# An antibody Fv against Mannheimia succiniciproducens CyaY

The target is the iron-sulfur cluster assembly protein CyaY from Mannheimia succiniciproducens.

Target sequence: MNIAEFHQNIDQIWDSIEEQLENQDIDADCERQGAVFTITFENRTQIVINKQEPLLELWLASKLGGFHFSYKNGDWLNYEGKRFWDCLAQACAAHGEEVSFA

Starting Fv, numbered sequentially along each chain: VH: QVQLQESGPGLVKPSQTLSLTCSFSGFSLTNPDVAIGWIRQPSGKGLEWLAHILGSGRIDYNPSLKSRLTISKDTSKNQVSLKITSVTAADTAVYFCARNNLLINGLDSWGQGTLVTVSS VL: DIQMTQSTSSLSASVGDRVTITCRASQSINGDLNWYQQKPGKAVKLLIYWAKNLYSGVPSRFSGSGSGTDYTLTISSLQQEDFATYFCQQTKGSAVTFGQGTKLEIK

Predicted complex (target, then binder):
Amino acid sequence: MNIAEFHQNIDQIWDSIEEQLENQDIDADCERQGAVFTITFENRTQIVINKQEPLLELWLASKLGGFHFSYKNGDWLNYEGKRFWDCLAQACAAHGEEVSFA
Amino acid sequence: QVQLQESGPGLVKPSQTLSLTCSFSGFSLTNPDVAIGWIRQPSGKGLEWLAHILGSGRIDYNPSLKSRLTISKDTSKNQVSLKITSVTAADTAVYFCARNNLLINGLDSWGQGTLVTVSS
Amino acid sequence: DIQMTQSTSSLSASVGDRVTITCRASQSINGDLNWYQQKPGKAVKLLIYWAKNLYSGVPSRFSGSGSGTDYTLTISSLQQEDFATYFCQQTKGSAVTFGQGTKLEIK
């Protein structure tokens, strides 16, 4: 995965997050600022997702802690082999919002 | 180096509008991970939350006071303003502004507070 | 709104004592609770966030515990500078509420 593919892939993930949160009527606001995507919930707690370009990694921070994902065989996986989408759903649940990501 | 300082009129007459300003340094409201909160404390009493304004521009008010409160920001000046309309003696308090670190949802830096007395 | 109760308004203790301050929520808050220290003429300080996480620069003698509706702040060996008023704050709801405060006084 080159740098251009890295940004394009993650930008598509960010678009998908916004769409899926809206389609499921999740009470959360999304904001993009540079390499950082922020989800702010009704109680002002946040999930932060950021691009780590030097490492070609996707990082996720929440009430559950920090997770780092690398692109492998069509999926973003952490060191335990967990998928980004599953970890994001767990983080949303910890912040009080049940959401299913495709 | 995070610092916040409140400024206000000291004395306000009943029925008037109380105006407060929070001036801060060491961080910016361009950051989506921060908010400014206003908290007050009547003499010898506990803390009462009034409002938050987030770097995104989102505003949250204490529901019991919402009809009397207006919060705004001037990001370029590193200032947040709070107005309280139709004040009474019950609004006499020390008023604090504080930074809410939204990553932990904690008020991690506070001003020293400014006393406002509502009296004829 | 979620109401926070600190049933003890004042507590007397000596330097070196182990002190426990309690806070109760009107409904489960799932550890979304902060502790603050207030001294006259000083800025309020954040001590503990999410019930048990020590904020940066706070001495390790401070700790937090609890779950559901019942939470505690513990000072393992009280120091002279720890005489202050302590407040809990719930962060589960969008409307922020504080406990009434517990004043820790020298015996």

Every structure and every effect on binding described here comes from computation, and none has been measured.

## Heavy-chain loops at the target's R44 and Q46

Trial 1 makes the edit L54->N in heavy-chain CDR-H2, where the leucine rests against the target's R44. With this edit, predicted binding appears greatly diminished, and the starting design remains the reference, the design to which edits are made and compared. The variant cannot be placed reliably on the target. Asparagine may be too polar to replace leucine against the arginine's side chain.

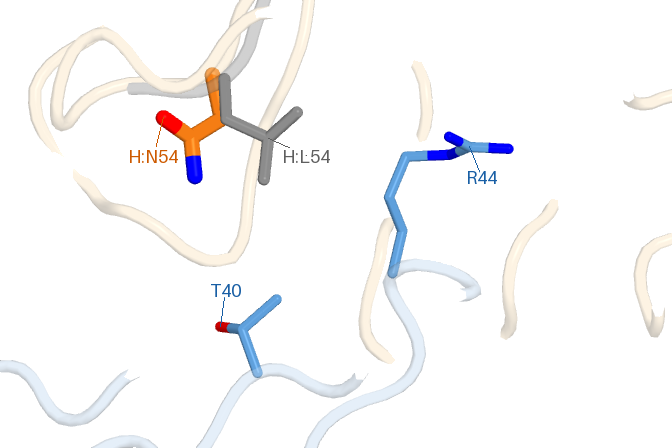
Heavy-chain L54->N is overlaid on the reference pose, with the old side chain gray, the new one orange and the target's T40 and R44 blue. These views use one predicted model apiece and draw its polar contacts as dashes; the discussion ignores those that don't recur across predictions.

Trial 2 makes D33->N in heavy-chain CDR-H1, where the aspartate only grazes the target's T38, Q46 and V48. The modelled interaction benefits, and the variant becomes the reference. N33 forms a hydrogen bond with the target's Q46. A neutral amide, able to donate as well as accept, probably suits this uncharged patch better than a carboxylate does.

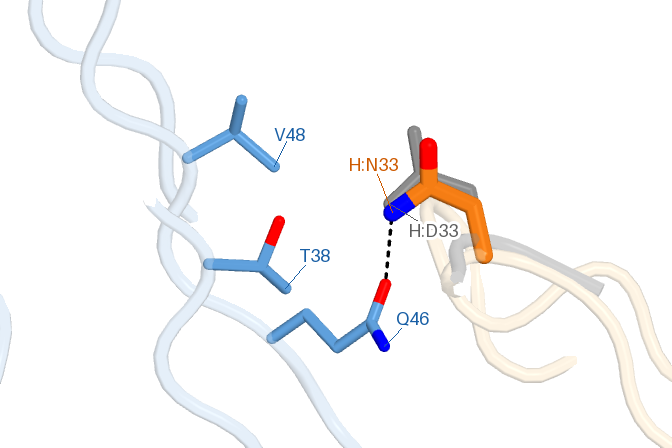
Heavy-chain D33->N is shown with the target's T38, Q46 and V48.

## CDR-H2 and the light-chain contacts with the target's K63

Trial 3 combines heavy-chain R58->D with light-chain D32->N. R58, in CDR-H2, forms a salt bridge with the target's D29, hydrogen-bonds to the backbone of F41 and E42, and lies against E42, close to the like-charged R44. D32, in CDR-L1, pairs with the target's K63. Relative to the reference, the edits are predicted to be highly detrimental to binding, and neither is kept. No dependable pose emerges. Each edit removes a charge that formed a salt bridge, so either could be responsible.

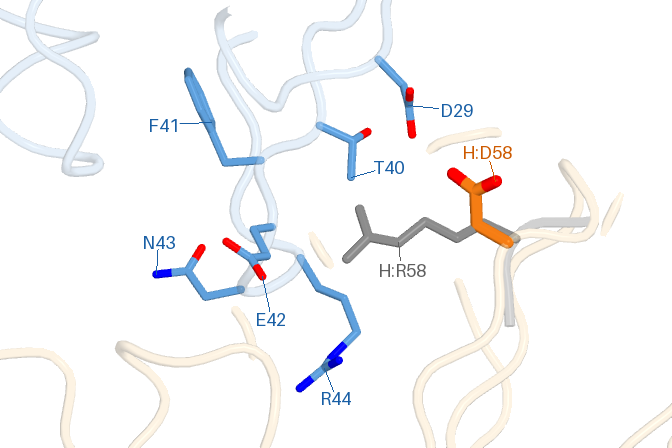
Heavy-chain R58->D is overlaid on the reference pose beside the target's D29 and T40 through R44.

Trial 4 pairs heavy-chain L54->D with light-chain W50->Y. The leucine touches the target's R44, and the tryptophan, in CDR-L2, lies against the target's K63. Built from the reference, this variant is computed to be much the weaker binder and is set aside. Its placement is uncertain. Both edits reduce the nonpolar surface offered to a long basic side chain, a plausible cost that cannot be divided between them.

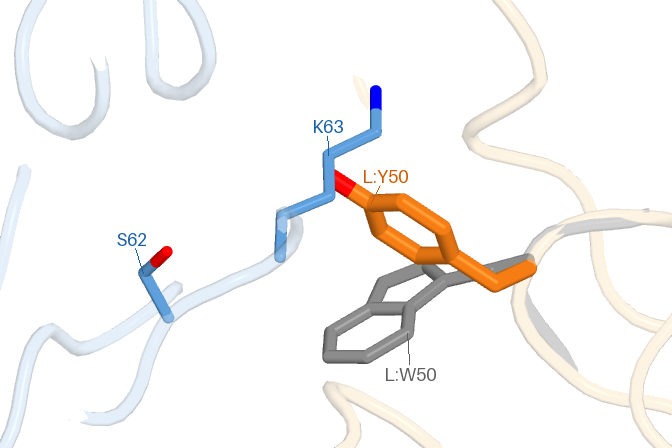
Light-chain W50->Y is overlaid on the reference pose beside the target's S62 and K63.

## CDR-H1 and CDR-H2 along the target's strands

Trial 5 makes heavy-chain N33->Y and D60->G. N33 hydrogen-bonds to the target's Q46, and D60, in CDR-H2, forms a salt bridge with the target's R44. Predicted affinity falls steeply, so the reference stands. There is no trustworthy structure to inspect. Glycine cannot supply the salt bridge and tyrosine may crowd the strands, but the trial does not separate these effects.

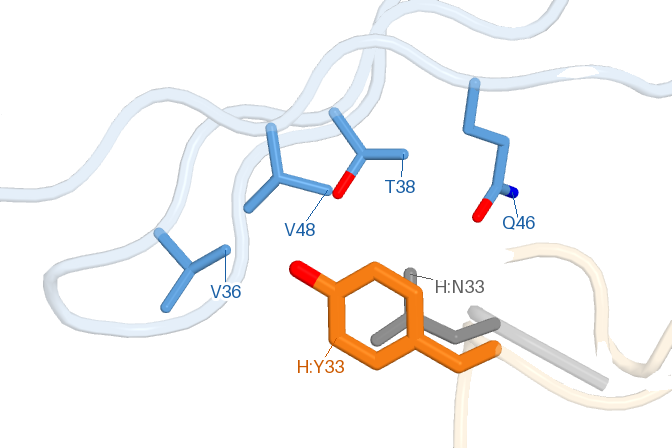
Heavy-chain N33->Y is overlaid on the reference pose beside the target's V36, T38, Q46 and V48.

Trial 6 makes P32->L in heavy-chain CDR-H1. The proline sits against the target's Q33 and makes a backbone hydrogen bond to Q46. With leucine present, modelled binding appears essentially unaffected, and the edit is not kept. L32 reproduces the proline's contacts, while light-chain N30 loses its backbone hydrogen bond to the target's K63. The longer side chain seems to find nothing more to hold.

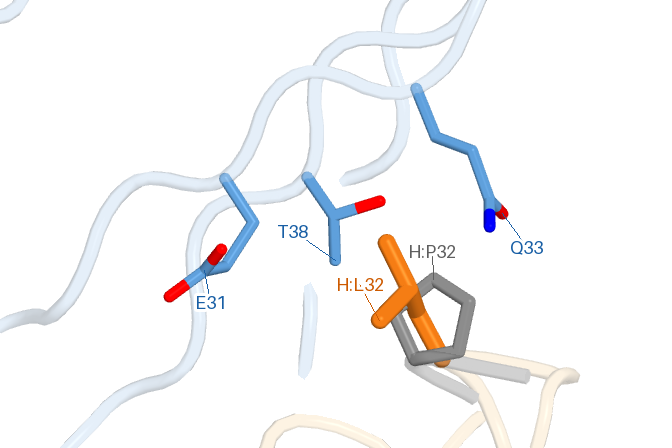
Heavy-chain P32->L is shown with the target's E31, Q33 and T38.

Trial 7 makes heavy-chain R58->S alone, replacing the arginine that reaches the target's D29 and the backbone of F41 and E42. The predicted interaction suffers badly, and R58 stays. The variant has no reliable pose. Serine is probably too short to make these contacts, which suggests that losing the arginine could also have been enough to account for trial 3.

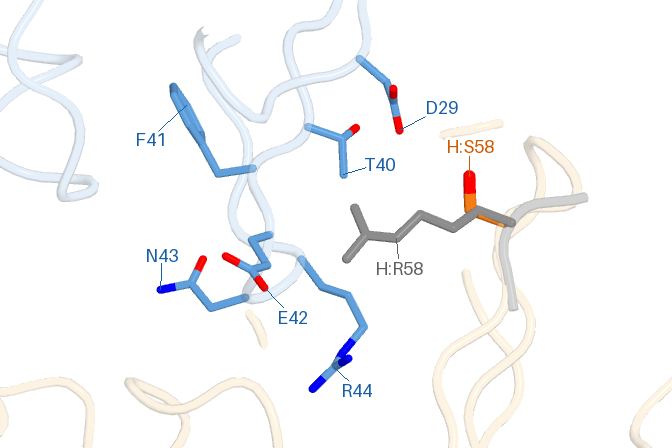
Heavy-chain R58->S is overlaid on the reference pose beside the target's D29 and T40 through R44.

Trial 8 makes H52->D and D60->E in heavy-chain CDR-H2. H52 leans on the target's R44, and D60 pairs with its charge. The edits are predicted to be detrimental to binding relative to the reference, and both are dropped. The salt bridge passes to D52, while E60 merely touches R44. Heavy-chain R58 leaves the target's F41 and E42 and pairs with D27. Relocating the acid may disturb the loop's fit, although neither edit is tested alone.

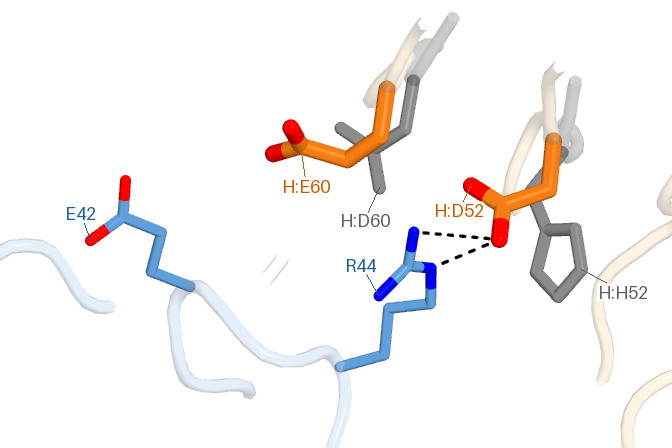
Heavy-chain H52->D and D60->E are shown with the target's E42 and R44.

Trial 9 makes heavy-chain P32->V, again replacing the proline that meets the target's Q33 and Q46. This variant is computed to be the stronger binder and becomes the reference. V32 keeps those contacts, touches the target's E31 and adds a backbone hydrogen bond to Q33. Nearby, heavy-chain N33 gains a hydrogen bond to the target's T38, and heavy-chain S56 settles against E31. Since leucine brings no gain, valine's compact, branched shape probably matters more than the removal of proline.

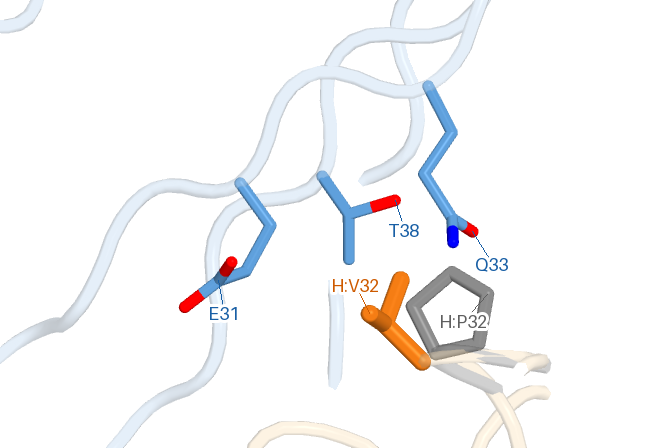
Heavy-chain P32->V is shown with the target's E31, Q33 and T38.

## CDR-L3 and CDR-H3

Trial 10 makes T91->S in light-chain CDR-L3, where the threonine only brushes the target's N43. Predicted affinity stays about level, and the reference is unchanged. S91 is just as peripheral, so the missing methyl group probably contributes little. Heavy-chain R58 loses its salt bridge with the target's D29 at no evident cost.

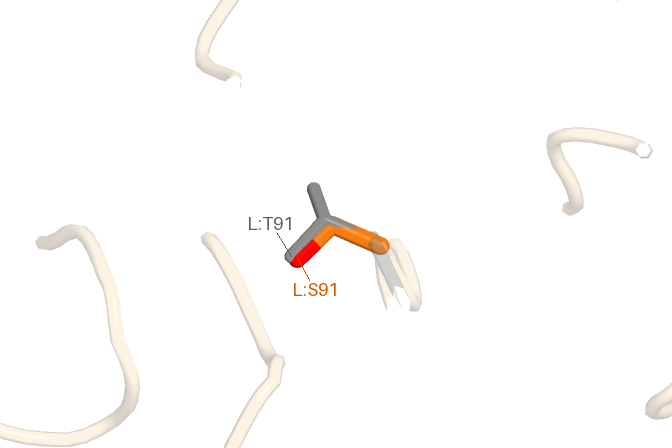
Light-chain T91->S is shown with no target residue near enough to draw.

Trial 11 combines heavy-chain L103->H with light-chain S94->K. L103, in CDR-H3, skims the target's Q46 and V48. S94, in CDR-L3, touches the target's E42 and makes a backbone hydrogen bond to R44. With both edits, predicted binding appears enhanced, and the pair enters the reference. H103 rests against the target's V48, K94 keeps the serine's contacts, and light-chain T91 gains a backbone hydrogen bond to the target's N43. Heavy-chain R58 again lets go of D29. A closer fit of these loops may explain the gain, but neither edit can be credited alone.

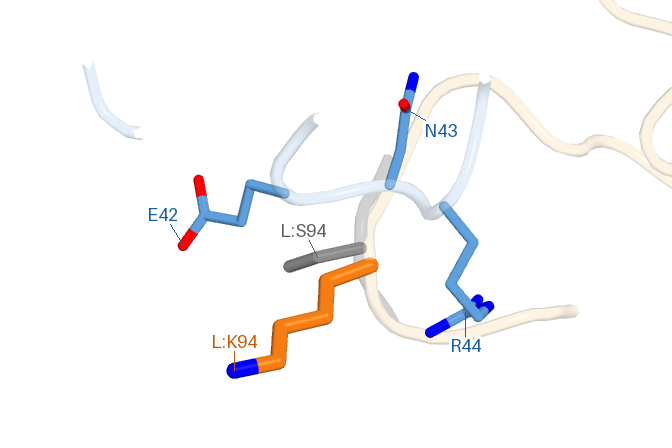
Light-chain S94->K is shown with the target's E42, N43 and R44.

## Heavy-chain contacts from the target's E31 to V48

Trial 12 makes heavy-chain V32->T. The valine lies against the target's E31 and Q33, with backbone hydrogen bonds to Q33 and Q46. The modelled interaction suffers, so valine stays. T32 keeps these contacts except for the hydrogen bond to Q33. The two side chains are similar in shape, which suggests that the site prefers a methyl group to a hydroxyl.

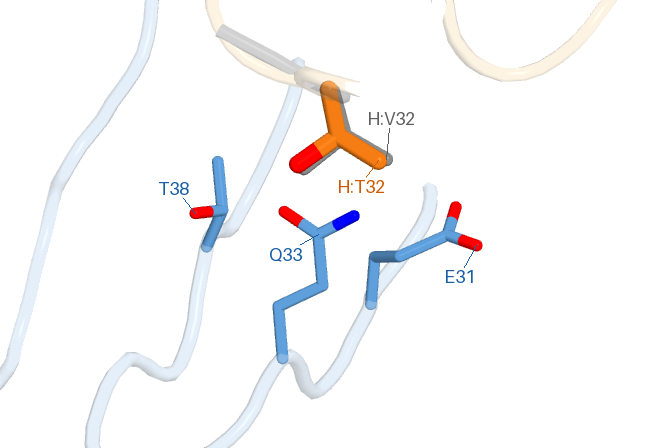
Heavy-chain V32->T is shown with the target's E31, Q33 and T38.

Trial 13 makes heavy-chain D60->S, changing the salt-bridge partner of the target's R44. The edit is predicted to be strongly detrimental relative to the reference and is not kept. S60 holds R44 through a hydrogen bond instead, and heavy-chain T30 and V32 lose their hold on the target's Q33. Heavy-chain R58 gains salt bridges with the target's D27 and D29, and heavy-chain N105 meets R44, but these do not compensate. The charge at position 60 probably helps set the position of the whole heavy chain.

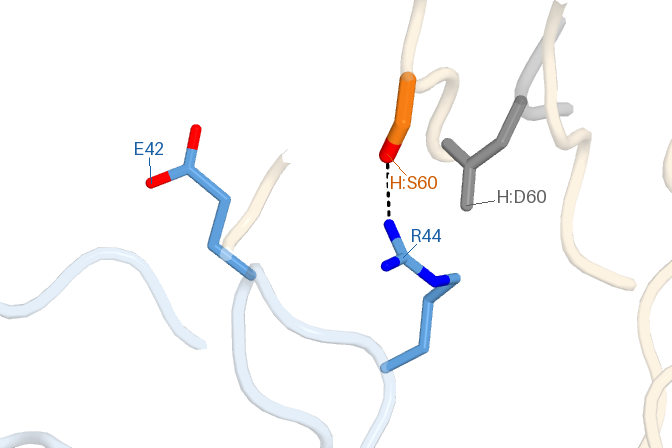
Heavy-chain D60->S is shown with the target's E42 and R44.

Trial 14 makes heavy-chain T30->S and N100->E. T30, in CDR-H1, has a backbone hydrogen bond to the target's Q33, and N100, in CDR-H3, scarcely reaches the target's R44. The variant is computed to be a far weaker binder than the reference and is discarded. S30 preserves its bond and E100 forms a salt bridge with R44, but heavy-chain N105 loses its hydrogen bond to the backbone of the target's N43. The glutamate may unsettle CDR-H3, though a cost from S30 cannot be excluded.

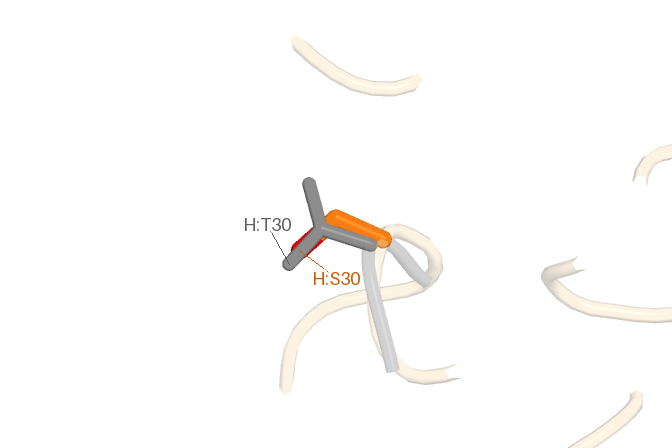
Heavy-chain T30->S is shown with no target residue within drawing range.

Trial 15 combines heavy-chain H103->V with light-chain K92->Q. H103 rests on the target's V48, and K92, in CDR-L3, makes a backbone hydrogen bond to the target's N43. Expected affinity stays roughly level, and neither edit is carried forward. V103 only grazes the target's Q46 and V48, while Q92 keeps the backbone bond. Both positions may tolerate substitution, unless the edits offset each other.

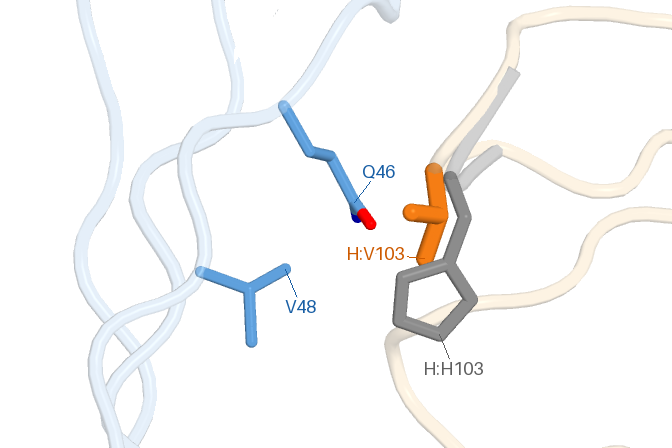
Heavy-chain H103->V is shown with the target's Q46 and V48.

Trial 16 makes heavy-chain L54->W, at the leucine that lies against the target's R44. With tryptophan present, predicted binding appears sharply diminished, and L54 stays. No convincing pose is found, but the ring may be too bulky. Taken with the asparagine and aspartate variants, this suggests that the site needs both nonpolar character and moderate size.

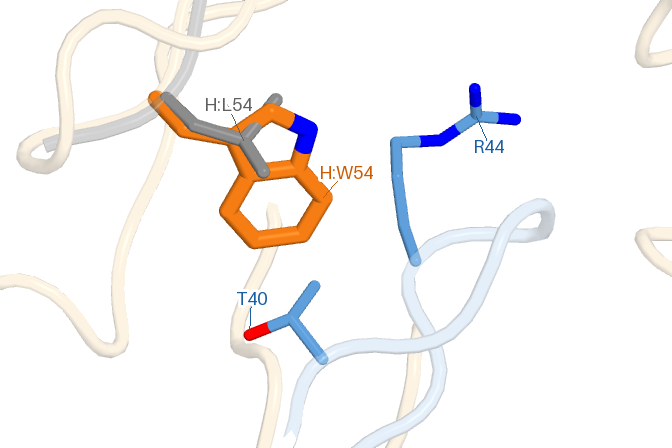
Heavy-chain L54->W is overlaid on the reference pose beside the target's T40 and R44.

Trial 17 makes N105->D in heavy-chain CDR-H3. The asparagine hydrogen-bonds to the backbone of the target's N43 and touches T45. The predicted interaction suffers, and the edit is dropped. D105 still touches T45, but trades the N43 bond for packing and a salt bridge with the target's R44. Heavy-chain L102 and the backbones of light-chain T91 and G93 also engage R44, while heavy-chain L54 loses it and heavy-chain R58 stops resting on the target's E42. Aspartate cannot donate the amide's hydrogen bond, and its charge may draw R44 away from CDR-H2.

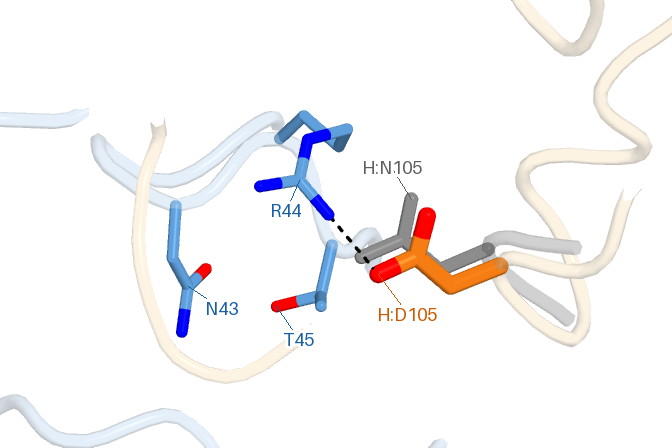
Heavy-chain N105->D is shown with the target's N43, R44 and T45.

## The whole interface

The best design is the trial 11 variant, which carries heavy-chain P32->V, D33->N and L103->H with light-chain S94->K. It is predicted to bind far better than the starting design, and its interface is modelled with confidence.

Final sequence: VH: QVQLQESGPGLVKPSQTLSLTCSFSGFSLTNVNVAIGWIRQPSGKGLEWLAHILGSGRIDYNPSLKSRLTISKDTSKNQVSLKITSVTAADTAVYFCARNNLHINGLDSWGQGTLVTVSS VL: DIQMTQSTSSLSASVGDRVTITCRASQSINGDLNWYQQKPGKAVKLLIYWAKNLYSGVPSRFSGSGSGTDYTLTISSLQQEDFATYFCQQTKGKAVTFGQGTKLEIK

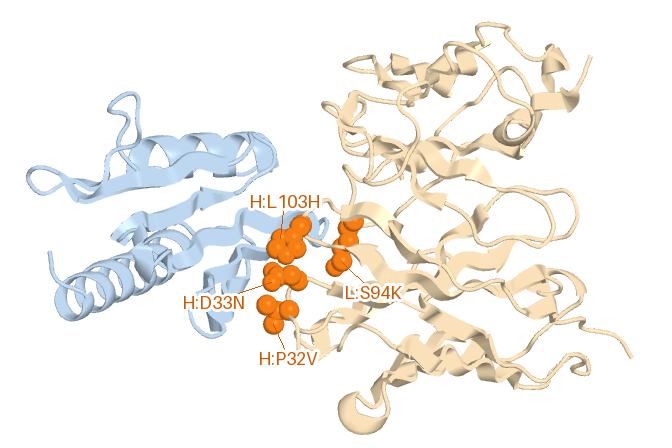
The final complex shows the target in pale blue and the binder in pale orange, with side chains that differ from the start as orange spheres.

The predictions favor a binder organized around the target's R44, with an aspartate at heavy-chain position 60 to pair with it, a medium-sized nonpolar leucine at 54 to lie against it, and H52 alongside. Heavy-chain position 58 favors arginine, probably for its reach to the backbone of the target's F41 and E42, since its salt bridge with D29 appears dispensable.

Along the target's strands, the predictions favor a compact, nonpolar valine at heavy-chain position 32 and a neutral amide at 33. Another amide, heavy-chain N105, suits the backbone of the target's N43. Light-chain D32 and W50 offer a charge partner and an aromatic face to the target's K63, though neither is tested alone. CDR-L3 makes its contacts largely through backbone and seems more permissive, as does heavy-chain position 103.

The predictions argue against polar or bulky replacements for heavy-chain L54, short ones for R58 and uncharged ones for D60. They also discourage placing new acids around the target's R44: variants with one at heavy-chain position 52, 100 or 105 each form a salt bridge there, yet all are predicted to bind more weakly.